Designing a nanobody against the endodeoxyribonuclease RusA

The chemical problem at this site on RusA, an enzyme that cuts Holliday junctions, is a mixed surface. Hydrophobic and charged side chains sit side by side on a set of strands, bordered by a loop and a helix. A binder has to cover the greasy parts without stranding the polar groups it shields from water.

Target sequence: MITLVLPFPPSMNTYWRNLNGRTLLSAKGRRYKSEVIAAVYEQLKKKPKPITDNVAVKVEFYPPNNIRRDMDNYFKALFDSLTTAGVWVDDSQIKRIESDWLNDNKGMVLISICEKAA

Starting nanobody: QVQLQESGGGLVQAGGSLRLSCAASGRISDFLVVGWYRQAPGKERELVATITNYGSTNYADSVRGRFTIARDNAKNTVYLQMNSLNPEDTAVYYCNAGRRGGSPFRFIDYWGQGTQVTVSS

Here is the predicted structure of the unmutated complex.
């Protein structure tokens, strides 16, 4: 089981942008992905070995302020960035999600990842 | 059980500075996030600043640029440097630290008893 503290993700609406019919990471998306990669490396103290089994995740959002947000807009940036960081091979490994939205403005997300037996 | 103890509060004139300290009975490196909250009379407790175990910080808008949070894992201590204080900063300041709990997935917060900061006009 792995627990990571990560920066609060951008919404899906700001993580991507369209340019000439192509979907690309926005500047905010590139920044977030870079921050997640660094945070994973520092918390695991070494290059991650990707989990290859199916996983269950618990995601706890600590929003940076009390602006109204739809929780479902924040998973994609988080999971895409964790995939790039090498925590797992692909988002399709995620078979169970639990999530809470906390009344605490720490401005972070806490994710706990449990692999299932092969 | 983890115990957190704040120190460094007191009375200071507007425009002045204070440095708060929070000592932990456990290893501060075992916490995923540590920080400071404050509560003024008649108001709800609010976030002031946090710092993660990898050094990322977050600040309330009301203190950004004036306050700096830092952690010293060797001294097992978290600091809040407060500059350019104004009367609206008057509050009880609480140290907070969070870590993983036991099974199932659990995040556990620990709180200090608080230290009074009073900023006179």
């Amino acid at each position: 089981m792995i627990t990571l503290v990560l920066p609060f993700p951008p919404s899906m609406n700001t993580y991507w942008r369209n340019l000439n019919g192509r979907t690309l990471l926005s500047a905010k998306g590139r920044r977030y992905k870079s921050e997640v990669i660094a945070a994973v490396y520092e918390q695991l103290k070494k290059k991650p070995k990707p989990i290859t089994d199916n996983v269950a995740v618990k995601v706890e959002f600590y929003p940076p302020n009390n602006i109204r947000r739809d929780m479902d807009n924040y998973f994609k940036a988080l999971f895409d960035s964790l995939t790039t960081a090498g925590v797992w091979v692909d988002d399709s490994q995620i078979k169970r999600i639990e999530s809470d939205w906390l009344n605490d403005n720490k401005g972070m997300v806490l994710i706990s990842i449990c692999e299932k037996a092969a | 059980q983890v115990q957190l103890q704040e120190s460094g509060g007191g009375l200071v004139q507007a425009g002045g500075s204070l440095r708060l300290s929070c000592a932990a009975s456990g290893r501060i490196s075992d916490f995923l996030v540590v920080g400071w909250y404050r509560q003024a009379p008649g108001k709800e407790r609010e976030l002031v600043a946090t710092i993660t175990n990898y050094g990322s910080t977050n600040y309330a808008d009301s203190v950004r640029g004036r306050f700096t949070i830092a952690r010293d894992n060797a001294k097992n201590t978290v600091y809040l440097q407060m500059n350019s204080l104004n009367p609206e900063d008057t509050a009880v300041y609480y140290c907070n630290a969070g870590r993983r709990g036991g099974s199932p997935f659990r995040f556990i917060d620990y709180w200090g008893q608080g230290t009074q900061v009073t900023v006179s006009s």

The structures and binding effects described here are all computed, and none is measured. Residues are numbered sequentially along each chain, without an antibody numbering scheme. Each round mutates the best nanobody so far, called the reference, and residues belong to the nanobody unless marked as the target's.

Round 1. Arginine 106 in CDR3, which has no lasting contact with the target, goes to serine. Computed binding is essentially unchanged, and the starting design remains the reference. Ser106 makes no lasting contact either, although Asn58 now rests against target Lys106. The arginine's length and charge seem dispensable here.

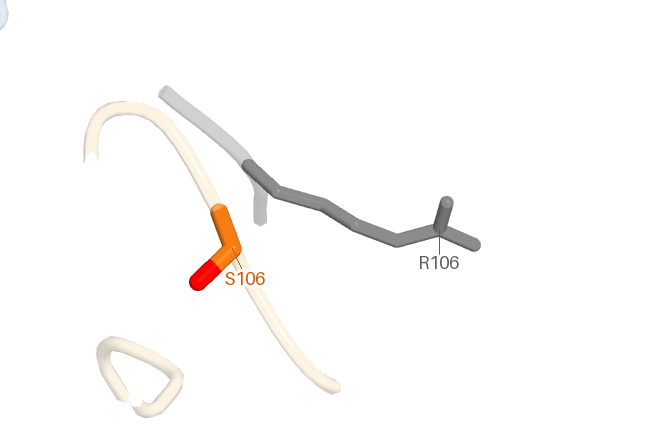
Arginine 106 to serine, with no target residue near enough to draw; close-ups show old side chains in gray, new ones in orange and the target in blue. Here and below, any dashes link polar atoms that lie close in one sampled model; the text follows the consensus of the predictions, so the two can differ.

Round 2. Valine 33 goes to glutamate, threonine 52 to alanine and tyrosine 54 to glutamine. Val33 in CDR1 lies against target Lys106 and Met108. In CDR2, Thr52 touches target Val5, while Tyr54 hydrogen-bonds to that valine's backbone and covers target Val5, Ala39, Glu42 and Gln43. The variant ranks far worse and is dropped. It has no reliable modelled pose. Putting a charge beside a methionine while shrinking the cover over a valine could be costly, but the mutations cannot be judged separately.

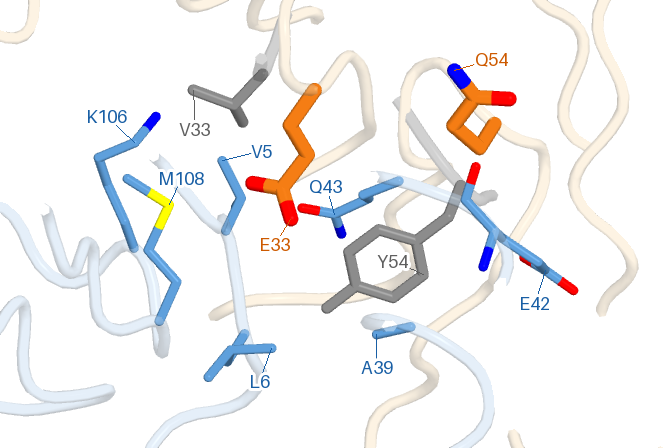
Tyrosine 54 to glutamine and valine 33 to glutamate, with target Val5, Ala39, Glu42, Gln43, Lys106 and Met108.

Round 3. Phenylalanine 105 in CDR3 goes to methionine. The phenylalanine contacts target Met1, Lys58 and Ser112, and its backbone hydrogen-bonds to target Lys58. Computed binding goes down, so Phe105 stays. The pose shifts, and Met105 only grazes target Met1. In this version of the loop, the flexible chain apparently fails to hold the place the ring occupied.

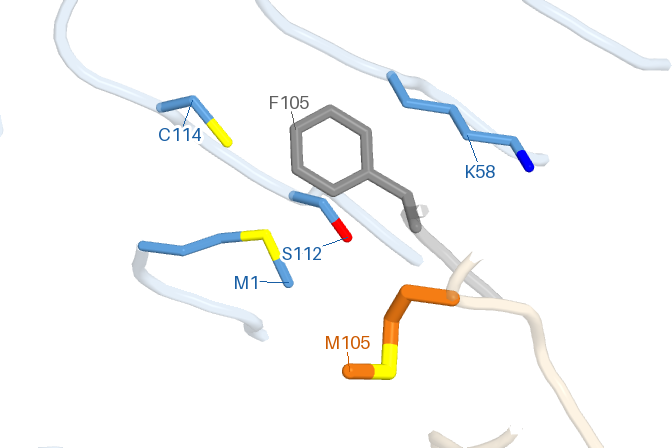
Phenylalanine 105 to methionine, with target Met1, Lys58, Ser112 and Cys114.

Round 4. Leucine 32 goes to tyrosine, tyrosine 54 to serine and phenylalanine 105 to tyrosine. Leu32 in CDR1 shares target Val5 with Tyr54, which also reaches the helix, and Phe105 sits by target Lys58 and Ser112. The combination is predicted to be very harmful and is discarded. No convincing pose emerges. Crowding at 32, lost bulk at 54 and an extra hydroxyl at 105 are all possible causes.

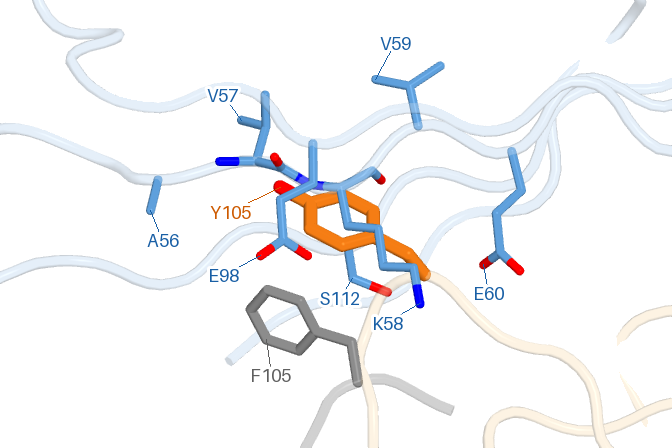
Phenylalanine 105 to tyrosine, laid onto the earlier design's pose, with target Ala56, Val57, Lys58, Glu60 and Ser112.

Round 5. Aspartate 109 in CDR3 goes to alanine. Its carboxylate forms a salt bridge with target Lys106 but also sits near the like charge of target Asp104. Computed binding goes down sharply, and the aspartate is kept. The alanine variant cannot be placed with confidence. In this reference, the salt bridge may outweigh the repulsion, or the aspartate may help shape CDR3.

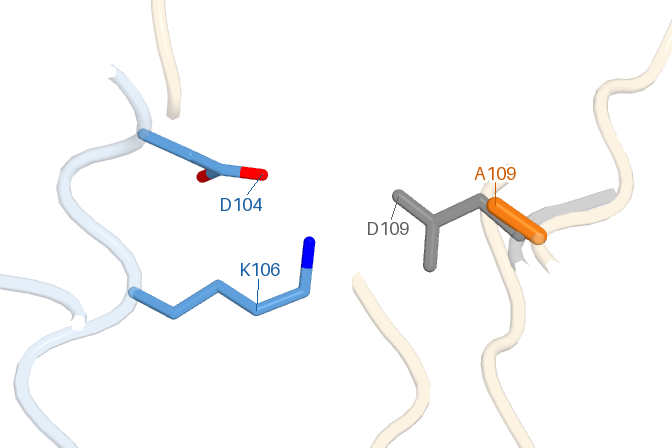
Aspartate 109 to alanine, laid onto the earlier design's pose, with target Asp104 and Lys106.

Round 6. Within CDR3, glycine 98 goes to isoleucine, proline 104 to serine and arginine 106 to serine. None of the original residues touches the target consistently. This design ranks far better and becomes the reference, carrying all three mutations forward. Ile98 nestles against target Tyr62, Lys106 and Leu110, Ser104 brushes target Met1, and Ser106 stays clear. Leu32 adds target Thr3 and Leu110, and Phe105 adds target Ala56. The Asp109 salt bridge disappears, as do hydrogen bonds from Thr50 and Asn58 to the target backbone at Lys106 and Asn105, respectively. Filling a hydrophobic gap with isoleucine is an attractive explanation, but removing the proline may also let the loop resettle, and neither change is tested alone.

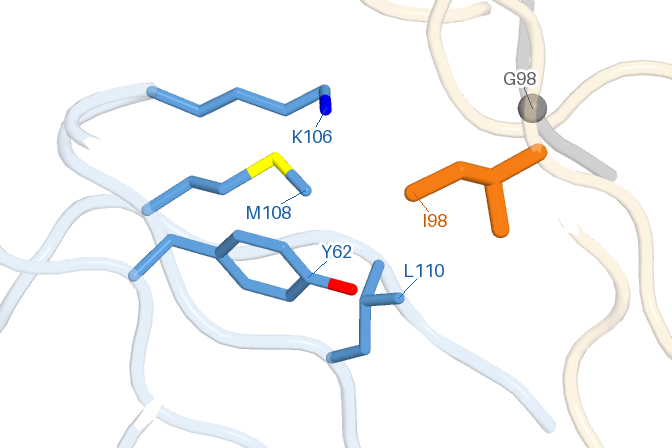
Glycine 98 to isoleucine, with target Tyr62, Lys106, Met108 and Leu110.

Round 7. Asparagine 53 goes to leucine, tyrosine 54 to asparagine and phenylalanine 107 to histidine. Asn53 in CDR2 skims target Val5 and Gln43, Tyr54 spans target Val5 and the helix, and Phe107 in CDR3 covers target Thr3, Glu60 and Leu110. Computed binding goes down steeply, leaving the reference as it is. Leu53 meets target Gln43 and His107 hydrogen-bonds to target Glu60, but Asn54 hardly reaches the helix. The new contacts probably cannot repay the packing lost with the two larger rings.

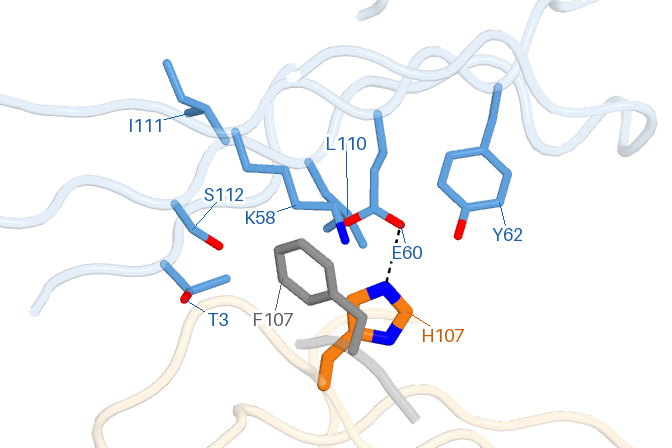
Phenylalanine 107 to histidine, with target Thr3, Lys58, Glu60, Tyr62 and Leu110.

Round 8. Threonine 50 in CDR2, which rests against target Lys106, goes to lysine. The mutation is predicted to be very harmful and is not kept. The model finds no dependable pose. A long, positive side chain is probably hard to fit into a small space right beside another lysine.

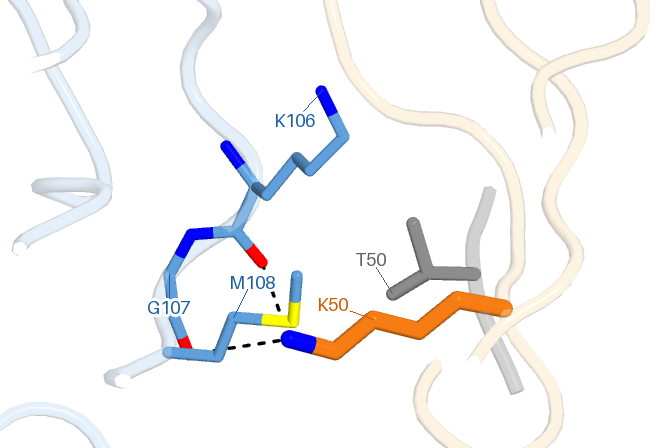
Threonine 50 to lysine, with target Lys106, Gly107 and Met108.

Round 9. Threonine 50 goes to glutamine, serine 104 to threonine and phenylalanine 105 to methionine. Thr50 adjoins target Lys106, Ser104 just reaches target Met1, and Phe105 now lies on target Ala56, Val57, Lys58, Glu98, Ser112 and Cys114. The variant ranks far worse and is set aside. Gln50 only skims target Lys106 and Met108, while Val33 and Leu47 lose that lysine. Thr104 behaves like the serine, and Met105 retains much of the ring's patch. As in round 8, a longer residue at 50 is suspect, though here it is not isolated.

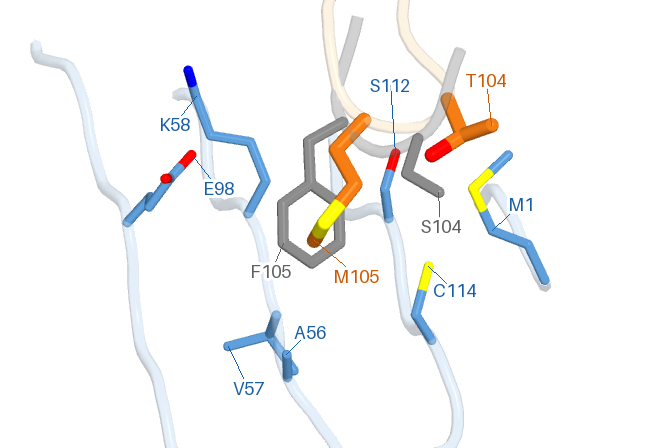
Phenylalanine 105 to methionine and serine 104 to threonine, with target Met1, Ala56, Val57, Lys58, Ser112 and Cys114.

Round 10. Valine 33 goes to tyrosine, asparagine 53 to leucine and phenylalanine 107 to tryptophan. Val33 contacts target Lys106 and Met108, Asn53 lightly touches target Val5 and Gln43, and Phe107 covers target Thr3, Glu60 and Leu110. Computed binding goes down a long way, and none of the mutations is retained. Tyr33 keeps the valine's partners, Leu53 meets target Gln43, and Trp107 spreads onto target Lys58, Ile111 and Ser112. However, Leu32, Tyr37 and Leu47 lose packing against target Thr3, Asp104 and Lys106, respectively. The added bulk may be prying neighbouring residues away.

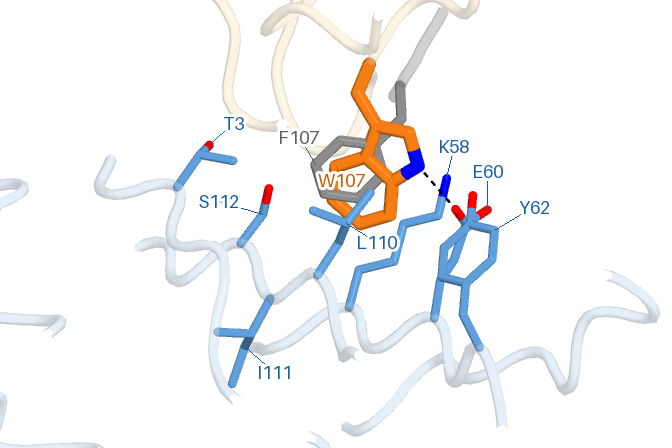
Phenylalanine 107 to tryptophan, with target Thr3, Lys58, Glu60, Leu110, Ile111 and Ser112.

Round 11. Phenylalanine 105 goes to methionine, alone, on the round 6 reference, where the ring covers the patch around target Val57, Lys58 and Cys114. The design ranks better and becomes the new reference. Met105 contacts target Ala56, Val57, Lys58, Ser112 and Cys114, and its backbone hydrogen-bonds to target Ser112. Phe107 also gains target Ile111 and Ser112. The same mutation was predicted to be harmful in round 3, so the round 6 changes seem to position the loop where a flexible side chain can settle against the strands.

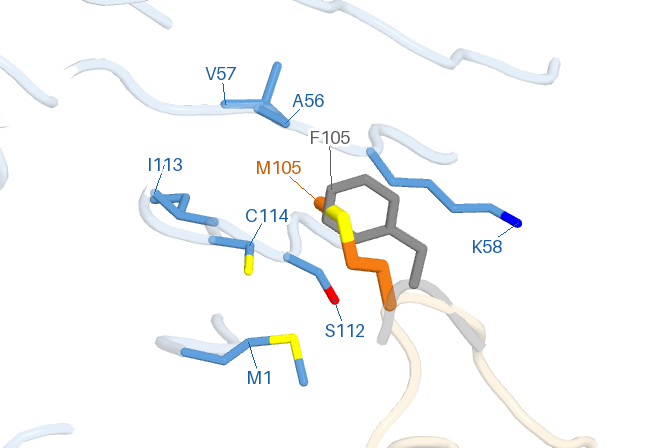
Phenylalanine 105 to methionine, with target Ala56, Val57, Lys58, Ser112 and Cys114.

Round 12. Asparagine 96, at the base of CDR3, goes to tyrosine. The asparagine hydrogen-bonds to target Lys106. Computed binding goes down heavily, so Asn96 stays. No trustworthy pose is found. A large ring probably both removes the lysine's amide partner and crowds the space around it.

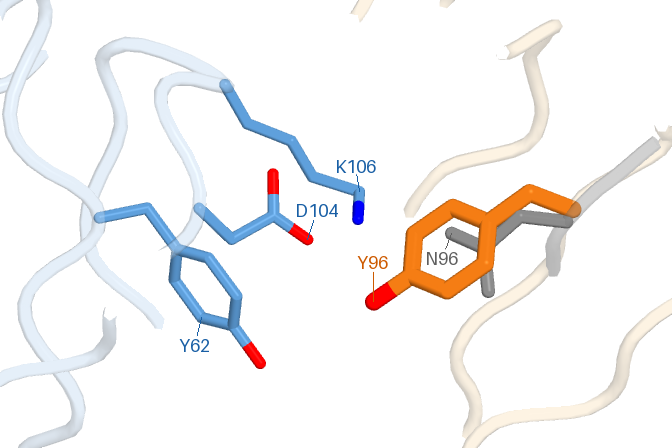
Asparagine 96 to tyrosine, laid onto the earlier design's pose, with target Tyr62, Asp104 and Lys106.

Round 13. Aspartate 30 in CDR1, which has no persistent partner on the target, goes to asparagine. The mutation is predicted to be harmless but brings no clear gain, and the reference stands. Asn30 also stays off the target, suggesting that this charge matters little to the interface.

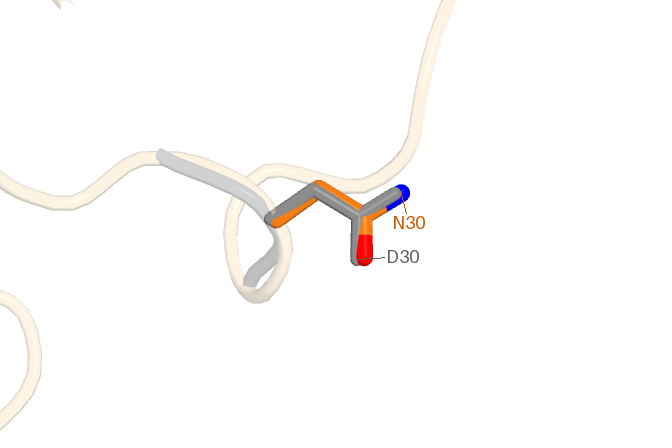
Aspartate 30 to asparagine, with no target residue close enough to show.

Round 14. Phenylalanine 107 goes to tryptophan, this time by itself. The phenylalanine now covers target Thr3, Glu60, Leu110, Ile111 and Ser112. The variant ranks worse, and Phe107 remains. Trp107 adds target Lys58 but gives up target Ile111 and Ser112, while the Met105 backbone hydrogen bond moves from target Ser112 to Lys58. The larger ring appears to nudge the loop out of its preferred fit.

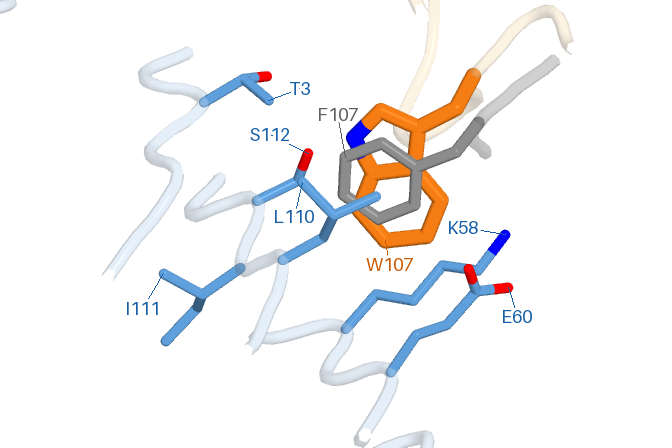
Phenylalanine 107 to tryptophan, with target Thr3, Lys58, Glu60, Leu110, Ile111 and Ser112.

Round 15. Tyrosine 54 goes to phenylalanine, removing the hydroxyl from a ring that lies on target Val5, Ala39, Glu42 and Gln43. Computed binding goes down, and the tyrosine is retained. Phe54 holds only target Glu42 and Gln43, while Leu32 loses target Leu110 and Asn53 loses target Gln43. The hydroxyl may help seat the ring, although this reference shows no steady hydrogen bond from it.

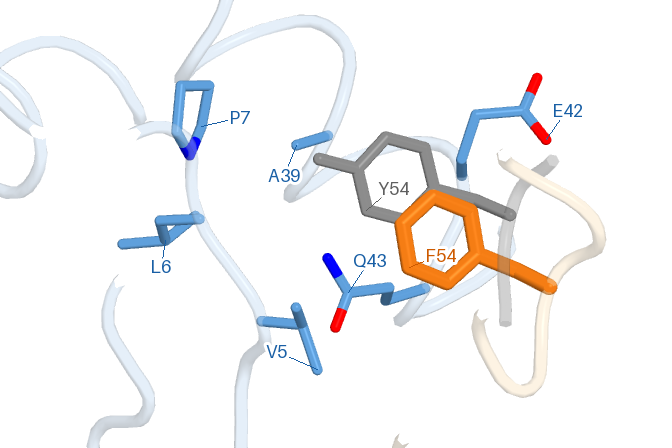
Tyrosine 54 to phenylalanine, with target Val5, Ala39, Glu42 and Gln43.

Round 16. Arginine 100 in CDR3, which leans on target Thr3, goes to isoleucine. The change is predicted to be harmful and is not adopted. Ile100 keeps target Thr3 and adds target Met1, while Leu32 slips off target Leu110. That loss may contribute, but the contacts do not clearly explain the result.

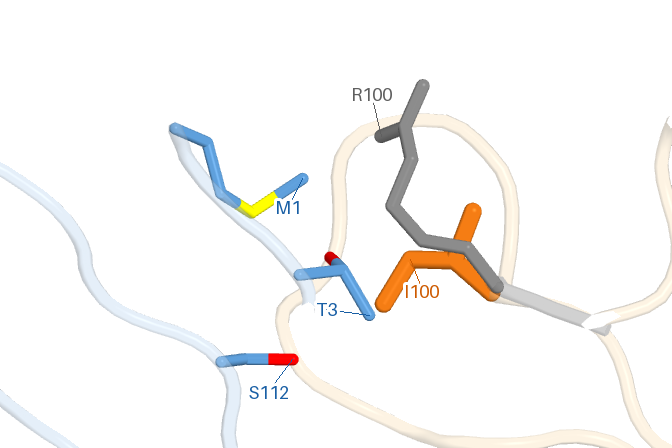
Arginine 100 to isoleucine, with target Met1, Thr3 and Ser112.

Round 17. Arginine 99 in CDR3, which makes no sustained target contact, goes to alanine. The design ranks about the same, so the reference is unchanged. Ala99 is equally uninvolved, and the side chain here seems to contribute little.

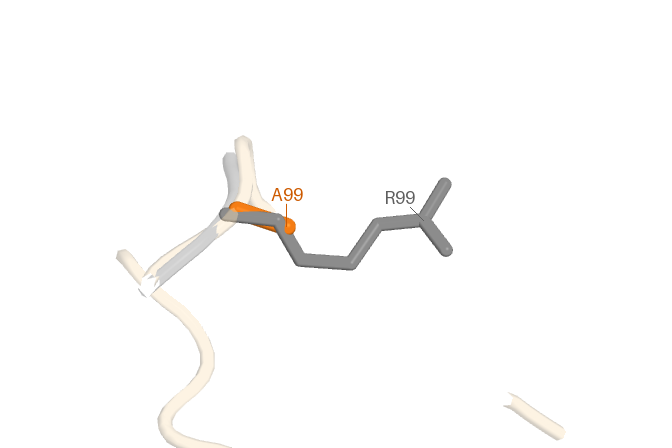
Arginine 99 to alanine, with no target residue within drawing range.

The best design overall comes from round 11 and carries glycine 98 to isoleucine, proline 104 to serine, phenylalanine 105 to methionine and arginine 106 to serine. Its computed binding is far better than the starting design's, and its interface is modelled with confidence.

Final nanobody: QVQLQESGGGLVQAGGSLRLSCAASGRISDFLVVGWYRQAPGKERELVATITNYGSTNYADSVRGRFTIARDNAKNTVYLQMNSLNPEDTAVYYCNAIRRGGSSMSFIDYWGQGTQVTVSS

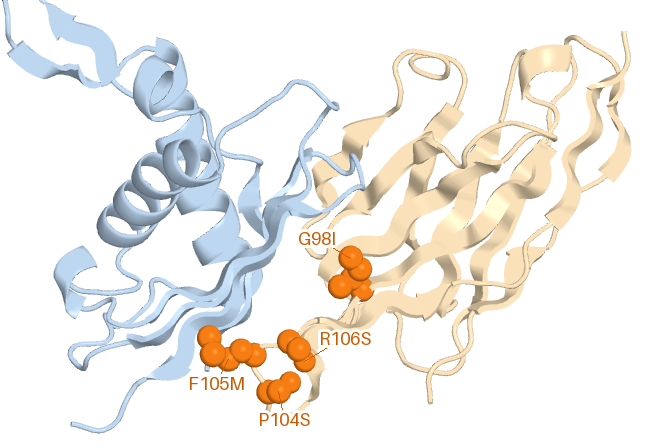
The final complex, with the target in pale blue, the nanobody in pale orange and the side chains that differ from the start as orange spheres.

The predictions favor a binder that covers the target's strands with well-fitted hydrophobic side chains. Leu32 and Ile98 converge on target Leu110, and phenylalanine at 107 is preferred to tryptophan. Methionine at 105 suits the patch around target Val57 and Cys114, but only with the round 6 loop changes in place. Between target Val5 and the helix, position 54 does best with tyrosine, hydroxyl included.

Around target Lys106, the predictions favor compact residues at 33 and 50, with hydrogen bonds from Tyr37, Asn58 and Asn96. Asp109 matters in the starting design, although its salt bridge is absent from the final one. Arginine is preferred to isoleucine at 100, while positions 30, 99 and 106 tolerate the substitutions tried. The things to avoid are extra bulk or positive charge beside target Lys106, and small polar replacements for the rings at 54 and 107, though those were tried only alongside other mutations.